Target, a DUF3757 domain-containing protein from the Pseudomonas fluorescens group: MITANTAKAFPGVSILKFYSLTAIGLLALMSNSYAAQWTCPPVENLQKNAGDGSSYSAMAVGGNWEGEGSTAEASLVEKLKFERAAIKTGKDSETKETIYYVSCDYGGTDMNDYLRMSRRFTALPKAVGTHWQENLCSASSVEDCGFEP

Starting binder, a nanobody: QVQLVETGGGLVQAGGSLRLSCAASGRTSRIRVMAWFRQAPGTEREFVALITRDGSTTYADSVKGRFVISRDNDKNMAYLQMNSLKSEDTAIYYCGADLFYSEGRLTYPDWFDYWGQGTQVTVSS

Modelled complex:
Amino acid sequence: MITANTAKAFPGVSILKFYSLTAIGLLALMSNSYAAQWTCPPVENLQKNAGDGSSYSAMAVGGNWEGEGSTAEASLVEKLKFERAAIKTGKDSETKETIYYVSCDYGGTDMNDYLRMSRRFTALPKAVGTHWQENLCSASSVEDCGFEP
Amino acid sequence: QVQLVETGGGLVQAGGSLRLSCAASGRTSRIRVMAWFRQAPGTEREFVALITRDGSTTYADSVKGRFVISRDNDKNMAYLQMNSLKSEDTAIYYCGADLFYSEGRLTYPDWFDYWGQGTQVTVSS
Repeated sequence: MITANTAKAFPGVSILKFYSLTAIGLLALMSNSYAAQWTCPPVENLQKNAGDGSSYSAMAVGGNWEGEGSTAEASLVEKLKFERAAIKTGKDSETKETIYYVSCDYGGTDMNDYLRMSRRFTALPKAVGTHWQENLCSASSVEDCGFEP
Repeated sequence: QVQLVETGGGLVQAGGSLRLSCAASGRTSRIRVMAWFRQAPGTEREFVALITRDGSTTYADSVKGRFVISRDNDKNMAYLQMNSLKSEDTAIYYCGADLFYSEGRLTYPDWFDYWGQGTQVTVSS
């Protein structure tokens, strides 16, 4: 709160006028809505994992994305742009339990440059916005392929 | 995006042959993998065969030596020649396609973003 408030009491004014000034000070706390829309990681957040493989990761709010690229070269990411998201149901290869996840596709002008990222969720995510058709979303910006976990 | 349509299913006697076709349309230039999966009632969709854009093929053990997958990239077609058919080959056969290759994930159906409606193959004894 504004502690350097130089507000002065004026003789003859009601207490309600002073409380009105206090209420105006609280307007600074009416922050934005908590829009919890999730997206695929922006391409600049993708990093190749250490080692000889072609695996990639991205840190994001609420957890990590993991993926596989067409090459093991870290420069691959510099050639890519986001292209598509998909909301999927599958099975874990080891446990055979049902899994829910989002996959995110990145491609370049060269057909040989591509990367798919994925992240699991405890329930099937819900598509948000008008670019989704049957849990596939094709767009050039990750914000157009939002979802709710 | 990409649409897939399977044709060529039907009823065939055991020991017979059948050829399935899958036509891709839409934005097909980036399709790297086309695959066939199948599903019998009460079972999970299982991998049958795949072919990459450069012609490399992979087959499920249960169909090796009997089934042949091929593709025509110019026509955006994939084909499954099924020979020496057995009653256990009875299923709905689905064509799948994907824009991305993966060394270890292509036998899992959830990797594939695009699917056809399926075509019934019934093998009678």

The site lay mostly on target strands, where charged E68, E83, R84, K88, D105 and R116 mixed with Y101, Y114, L115 and L136. Target loops added S93, G108 and M111. The nanobody engaged it mainly through CDR3. Numbering is sequential along each chain rather than by an antibody scheme, and both chains began with a Y101 and a Y114. All structures and outcomes here were computed, not measured, and real binding may differ.

Each candidate applied swaps to the reference, the best binder so far.

Candidate 1 combined Y101->W and D110->Y in CDR3. Binder Y101 had grazed target Y114, while D110 lay against target G90 and Y101 and hydrogen-bonded to target K88 and Y101. The pair was predicted to impair binding severely. The model could not place the binder reliably; crowding at 110 was a possible cause, but neither swap was isolated.

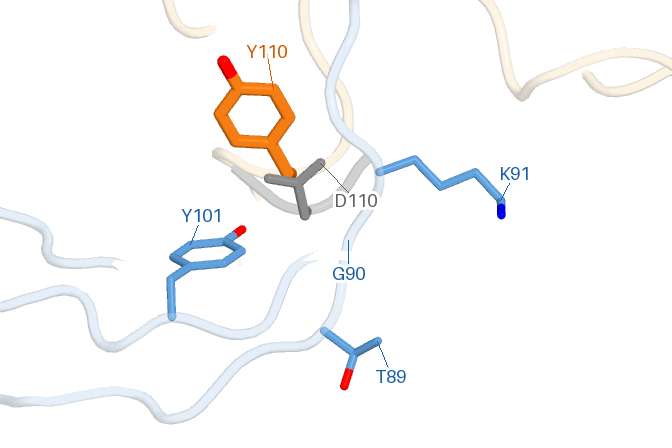
D110->Y near target G90, K91 and Y101, with the old side chain gray, the new one orange and the target blue. In every panel, a dashed line is a polar contact in that particular model; the description keeps to bonds found in a majority of the models.

Candidate 2 carried F100->G and D113->N in CDR3. F100 had rested on target D105, Y114, L115 and R116. D113 had formed salt bridges with target R84, K88 and R116, but sat near the negative D105. By the model, this candidate was more likely to bind, and it became the reference. N113 hydrogen-bonded to target K88, G100 made little contact, and binder Y101 settled against target Y114. Relief of charge repulsion may have outweighed the lost contacts.

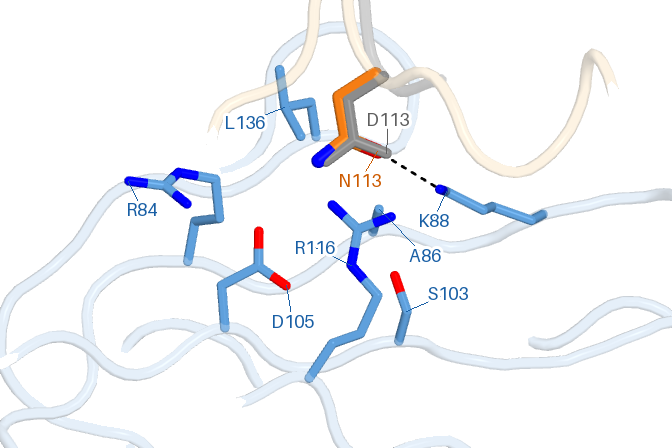
D113->N among target R84, K88, D105 and R116.

Candidate 3 tried D110->N alone, at the aspartate lying against target G90 and Y101. Binding became much less likely in the model. N110 kept its backbone hydrogen bonds and reached the backbone of target K91, but lost its packing and the side-chain bond to target Y101. The salt bridge from binder framework E44 to K91 also went. Since the size hardly changed, the carboxylate itself probably mattered.

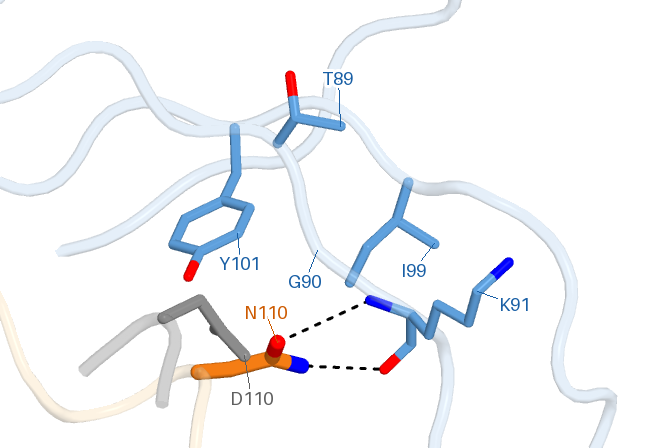
D110->N beside target G90, K91 and Y101.

Candidate 4 made the CDR3 swaps D98->Y, Y101->F and Y114->F. D98 had paired with target R116, binder Y101 had lain on target Y114, and binder Y114 on target L136. A large impairment of binding was predicted, with no dependable arrangement of the complex. Losing the D98 salt bridge was a plausible but unisolated cause.

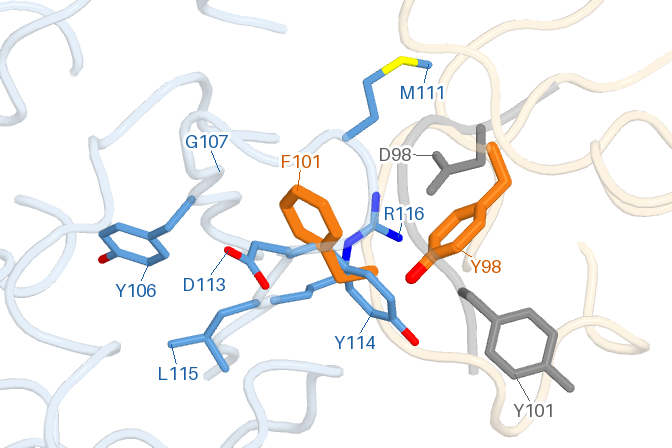
Y101->F and D98->Y laid onto the earlier pose, near target M111, Y114 and R116.

In candidate 5, R53->H changed a CDR2 residue resting on target M111, and Y114->K changed the CDR3 ring against target L136. The model made it far less likely to bind. Its placement was uncertain; lysine may have covered the leucine poorly, or histidine may have fallen short of the methionine.

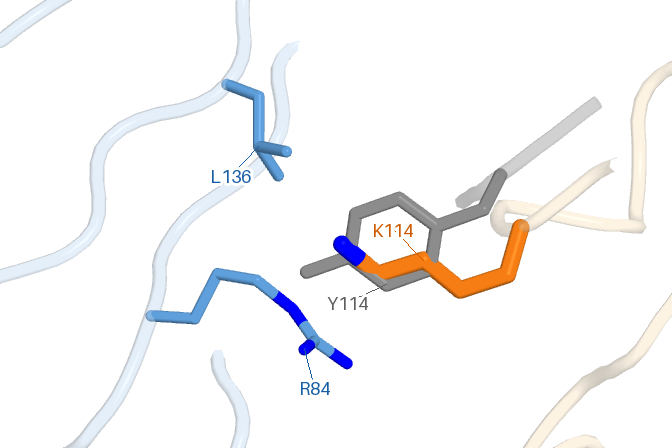
Y114->K near target R84 and L136.

Candidate 6 was W111->F. This CDR3 tryptophan had leaned on target R116, its backbone hydrogen-bonding to target K88 and R116. The swap alone was predicted to impair binding greatly, and no trustworthy complex emerged. The broad indole probably supported the arginine contact or the loop's shape better than a smaller ring could.

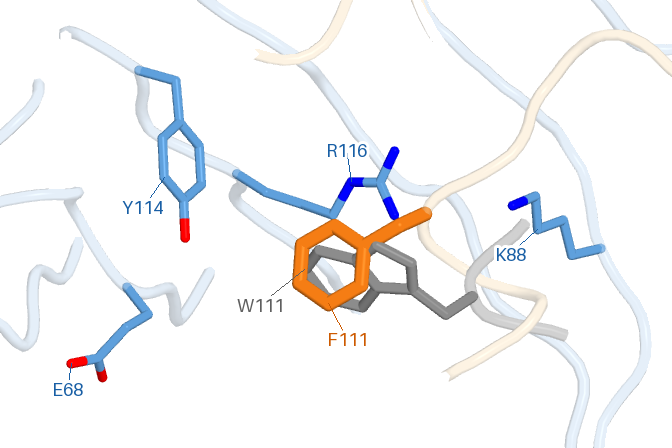
W111->F near target E68, K88, Y114 and R116.

Candidate 7 paired S29->A in CDR1 with Y108->W in CDR3. S29 had brushed target M111, and Y108 had sat against target S93. Predicted binding was sharply impaired. Both contacts persisted, but the binder shifted, parting its Y101 from target Y114 and loosening D110 against target Y101. The bulkier ring may have forced that movement.

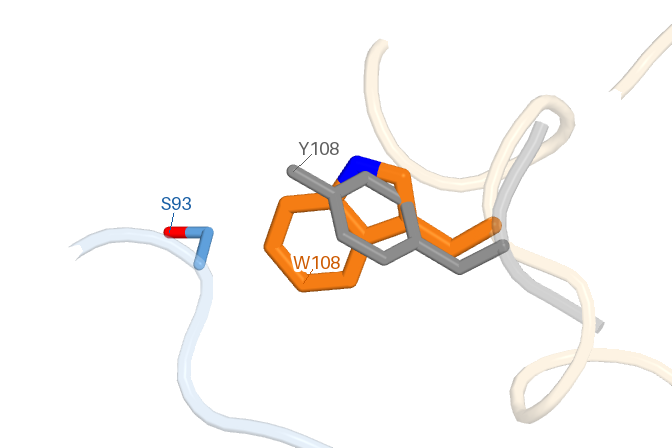
Y108->W beside target S93.

Candidate 8 brought together R30->H, Y108->L and F112->Y. In CDR1, R30 had formed a salt bridge with target E83 and a hydrogen bond to the target G108 backbone. Y108 had met target S93, and F112 in CDR3 had skimmed target K88. This binder was much less likely to bind, by the model. It could not be positioned with confidence, perhaps partly because short, mostly neutral histidine is a poor partner for E83.

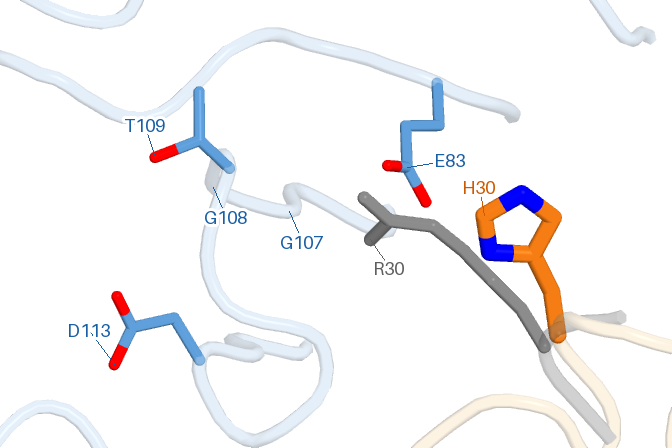
R30->H laid onto the earlier pose, near target E83 and G108.

Candidate 9 applied Y101->H and Y114->L to the binder rings lying on target Y114 and L136, respectively. Together they were predicted to impair binding heavily. No reliable structure was available to explain this, though reduced aromatic surface could have contributed.

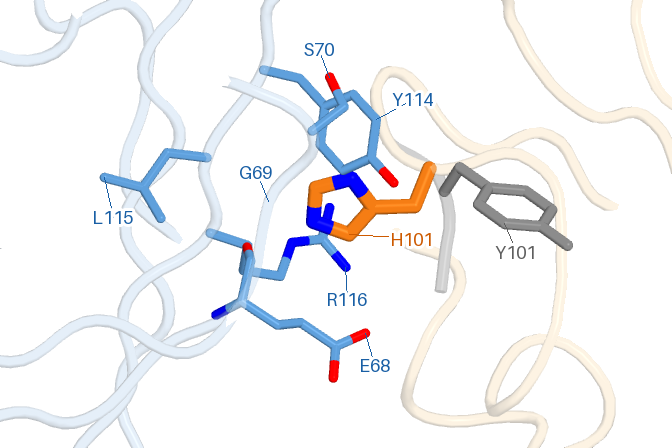
Y101->H laid onto the earlier pose, near target E68, Y114 and R116.

Candidate 10 contained D98->A, at the partner of target R116, and F112->I, at a faint contact with target K88. Modelled binding became far less likely, and the pose was unresolved. As in candidate 4, removal of the D98 charge was a suspect, again confounded by an accompanying change.

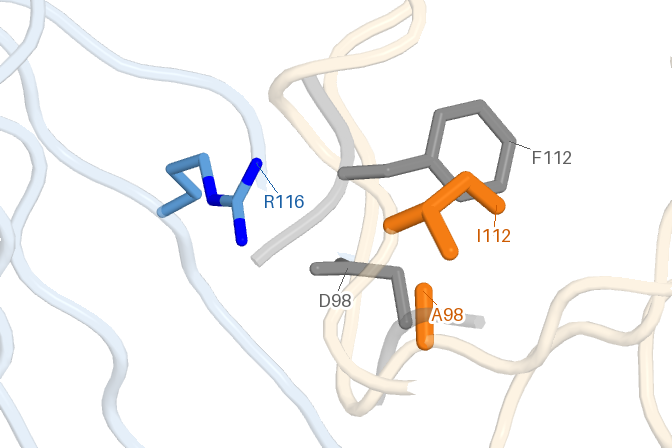
D98->A and F112->I with target R116.

Candidate 11 introduced R30->G and R53->S, replacing the arginines that reached target E83 and M111. The prediction was a large impairment of binding. Neither small residue kept a stable hold on the target. Binder L99 gained packing on target Y114, but E44 lost its salt bridge to target K91. Long side chains seemed useful for steadying CDR1, CDR2 or both.

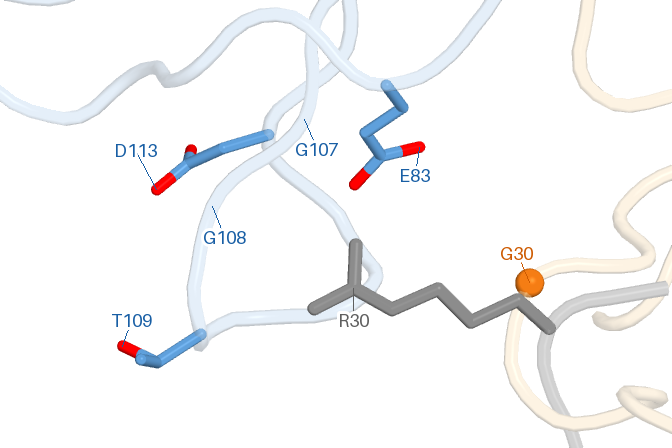
R30->G near target E83 and G108.

Candidate 12 combined R32->N, Y101->F and F112->Y. R32 in CDR1 had bonded to the target M111 backbone and lain against target N112 and Y114. Binder Y101 had also engaged target Y114, and F112 had grazed target K88. The set was predicted to improve binding and became the reference. N32 had no lasting contact, F101 only brushed target E68 and Y114, and Y112 stayed marginal. These contacts did not explain the gain, and no single swap could be credited.

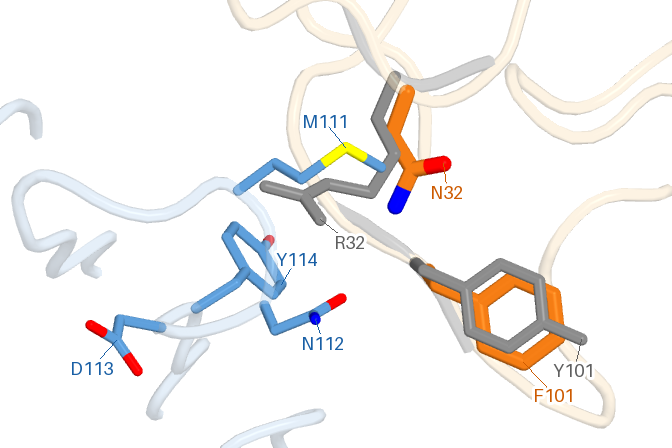
R32->N and Y101->F near target M111, N112 and Y114.

Candidate 13 used G100->F to return phenylalanine where glycine had scarcely reached target Y114. The model found it more likely to bind, so it was carried forward. The ring again covered target D105, Y114, L115 and R116, and binder D98 no longer sat close to the like-charged D105. Filling this patch probably helped, which suggested that candidate 2 had owed its gain to D113->N.

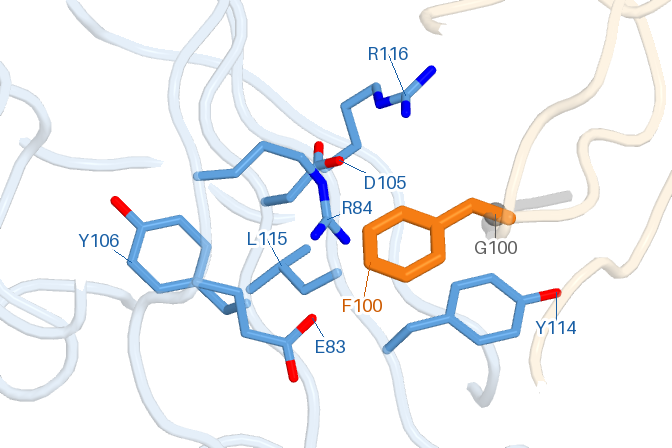
G100->F among target D105, Y114, L115 and R116.

Candidate 14 joined F100->S, at that same ring, to S102->Y, at a CDR3 serine hydrogen-bonded to target E68. Binding was predicted to be badly impaired. S100 packed only against target Y114, while Y102 lay on E68 without the hydrogen bond and made a backbone bond to target Y114. The new contacts apparently could not replace those given up.

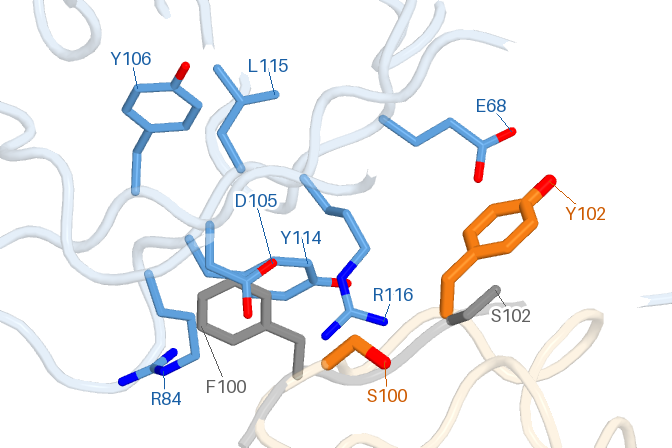
F100->S and S102->Y near target E68, D105, Y114 and R116.

Candidate 15 made F101->Y, R105->Y and N113->I in CDR3. In the reference, the F101 backbone bonded to target Y114, R105 skimmed target E68, and N113 hydrogen-bonded to target K88 and D105. The result was far less likely to bind, by the model, and had no credible pose. Isoleucine's inability to make those side-chain bonds may have contributed.

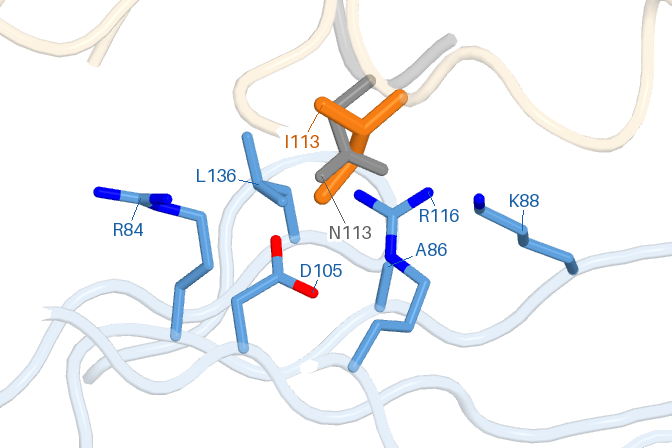
N113->I among target K88, D105, R116 and L136.

Candidate 16 was S29->R, at the serine lightly touching target M111. Predicted binding was essentially unchanged, and the reference stayed. Arginine made the same glancing contact, consistent with a peripheral position, although binder S102 lost its bond to target E68.

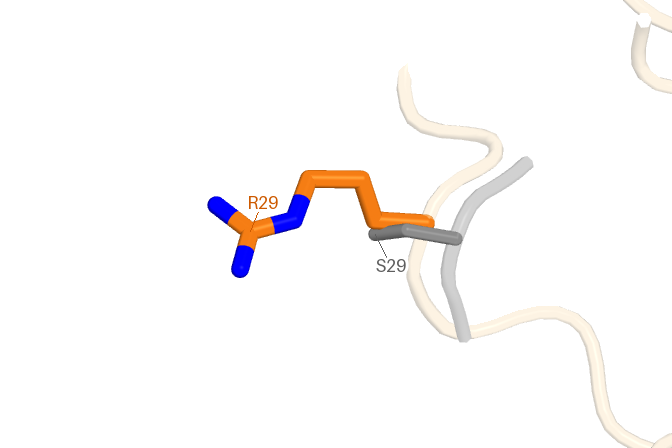
S29->R, with no target residue near enough to draw.

The best design overall was candidate 13: QVQLVETGGGLVQAGGSLRLSCAASGRTSRINVMAWFRQAPGTEREFVALITRDGSTTYADSVKGRFVISRDNDKNMAYLQMNSLKSEDTAIYYCGADLFFSEGRLTYPDWYNYWGQGTQVTVSS

It differed from the start by R32->N, Y101->F, F112->Y and D113->N. By the model it was far more likely to bind, with a confidently predicted interface.

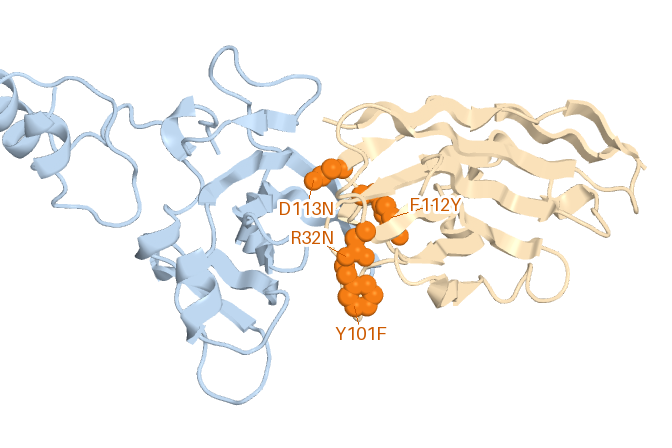
The final complex, with the target pale blue, the binder pale orange and side chains changed from the start as orange spheres.

The predictions favored an interface carried by CDR3. Single swaps gave the clearest evidence: phenylalanine at binder 100 over target D105, Y114, L115 and R116, aspartate at 110 beside target G90 and Y101, and tryptophan at 111 against target R116. Combined swaps pointed less firmly to a neutral amide at binder 113 between target K88 and D105, an acid at 98 for target R116, and tyrosine at 114 on target L136. They likewise supported long arginines at binder 30 and 53 for target E83 and M111, whereas arginine at 32 was dispensable.

The predictions argued against even conservative changes like D110->N and W111->F and against leaving position 100 small. More tentatively, they disfavored removing the salt bridges at binder 30 and 98, enlarging Y108, or placing a hydrophobic side chain at 113.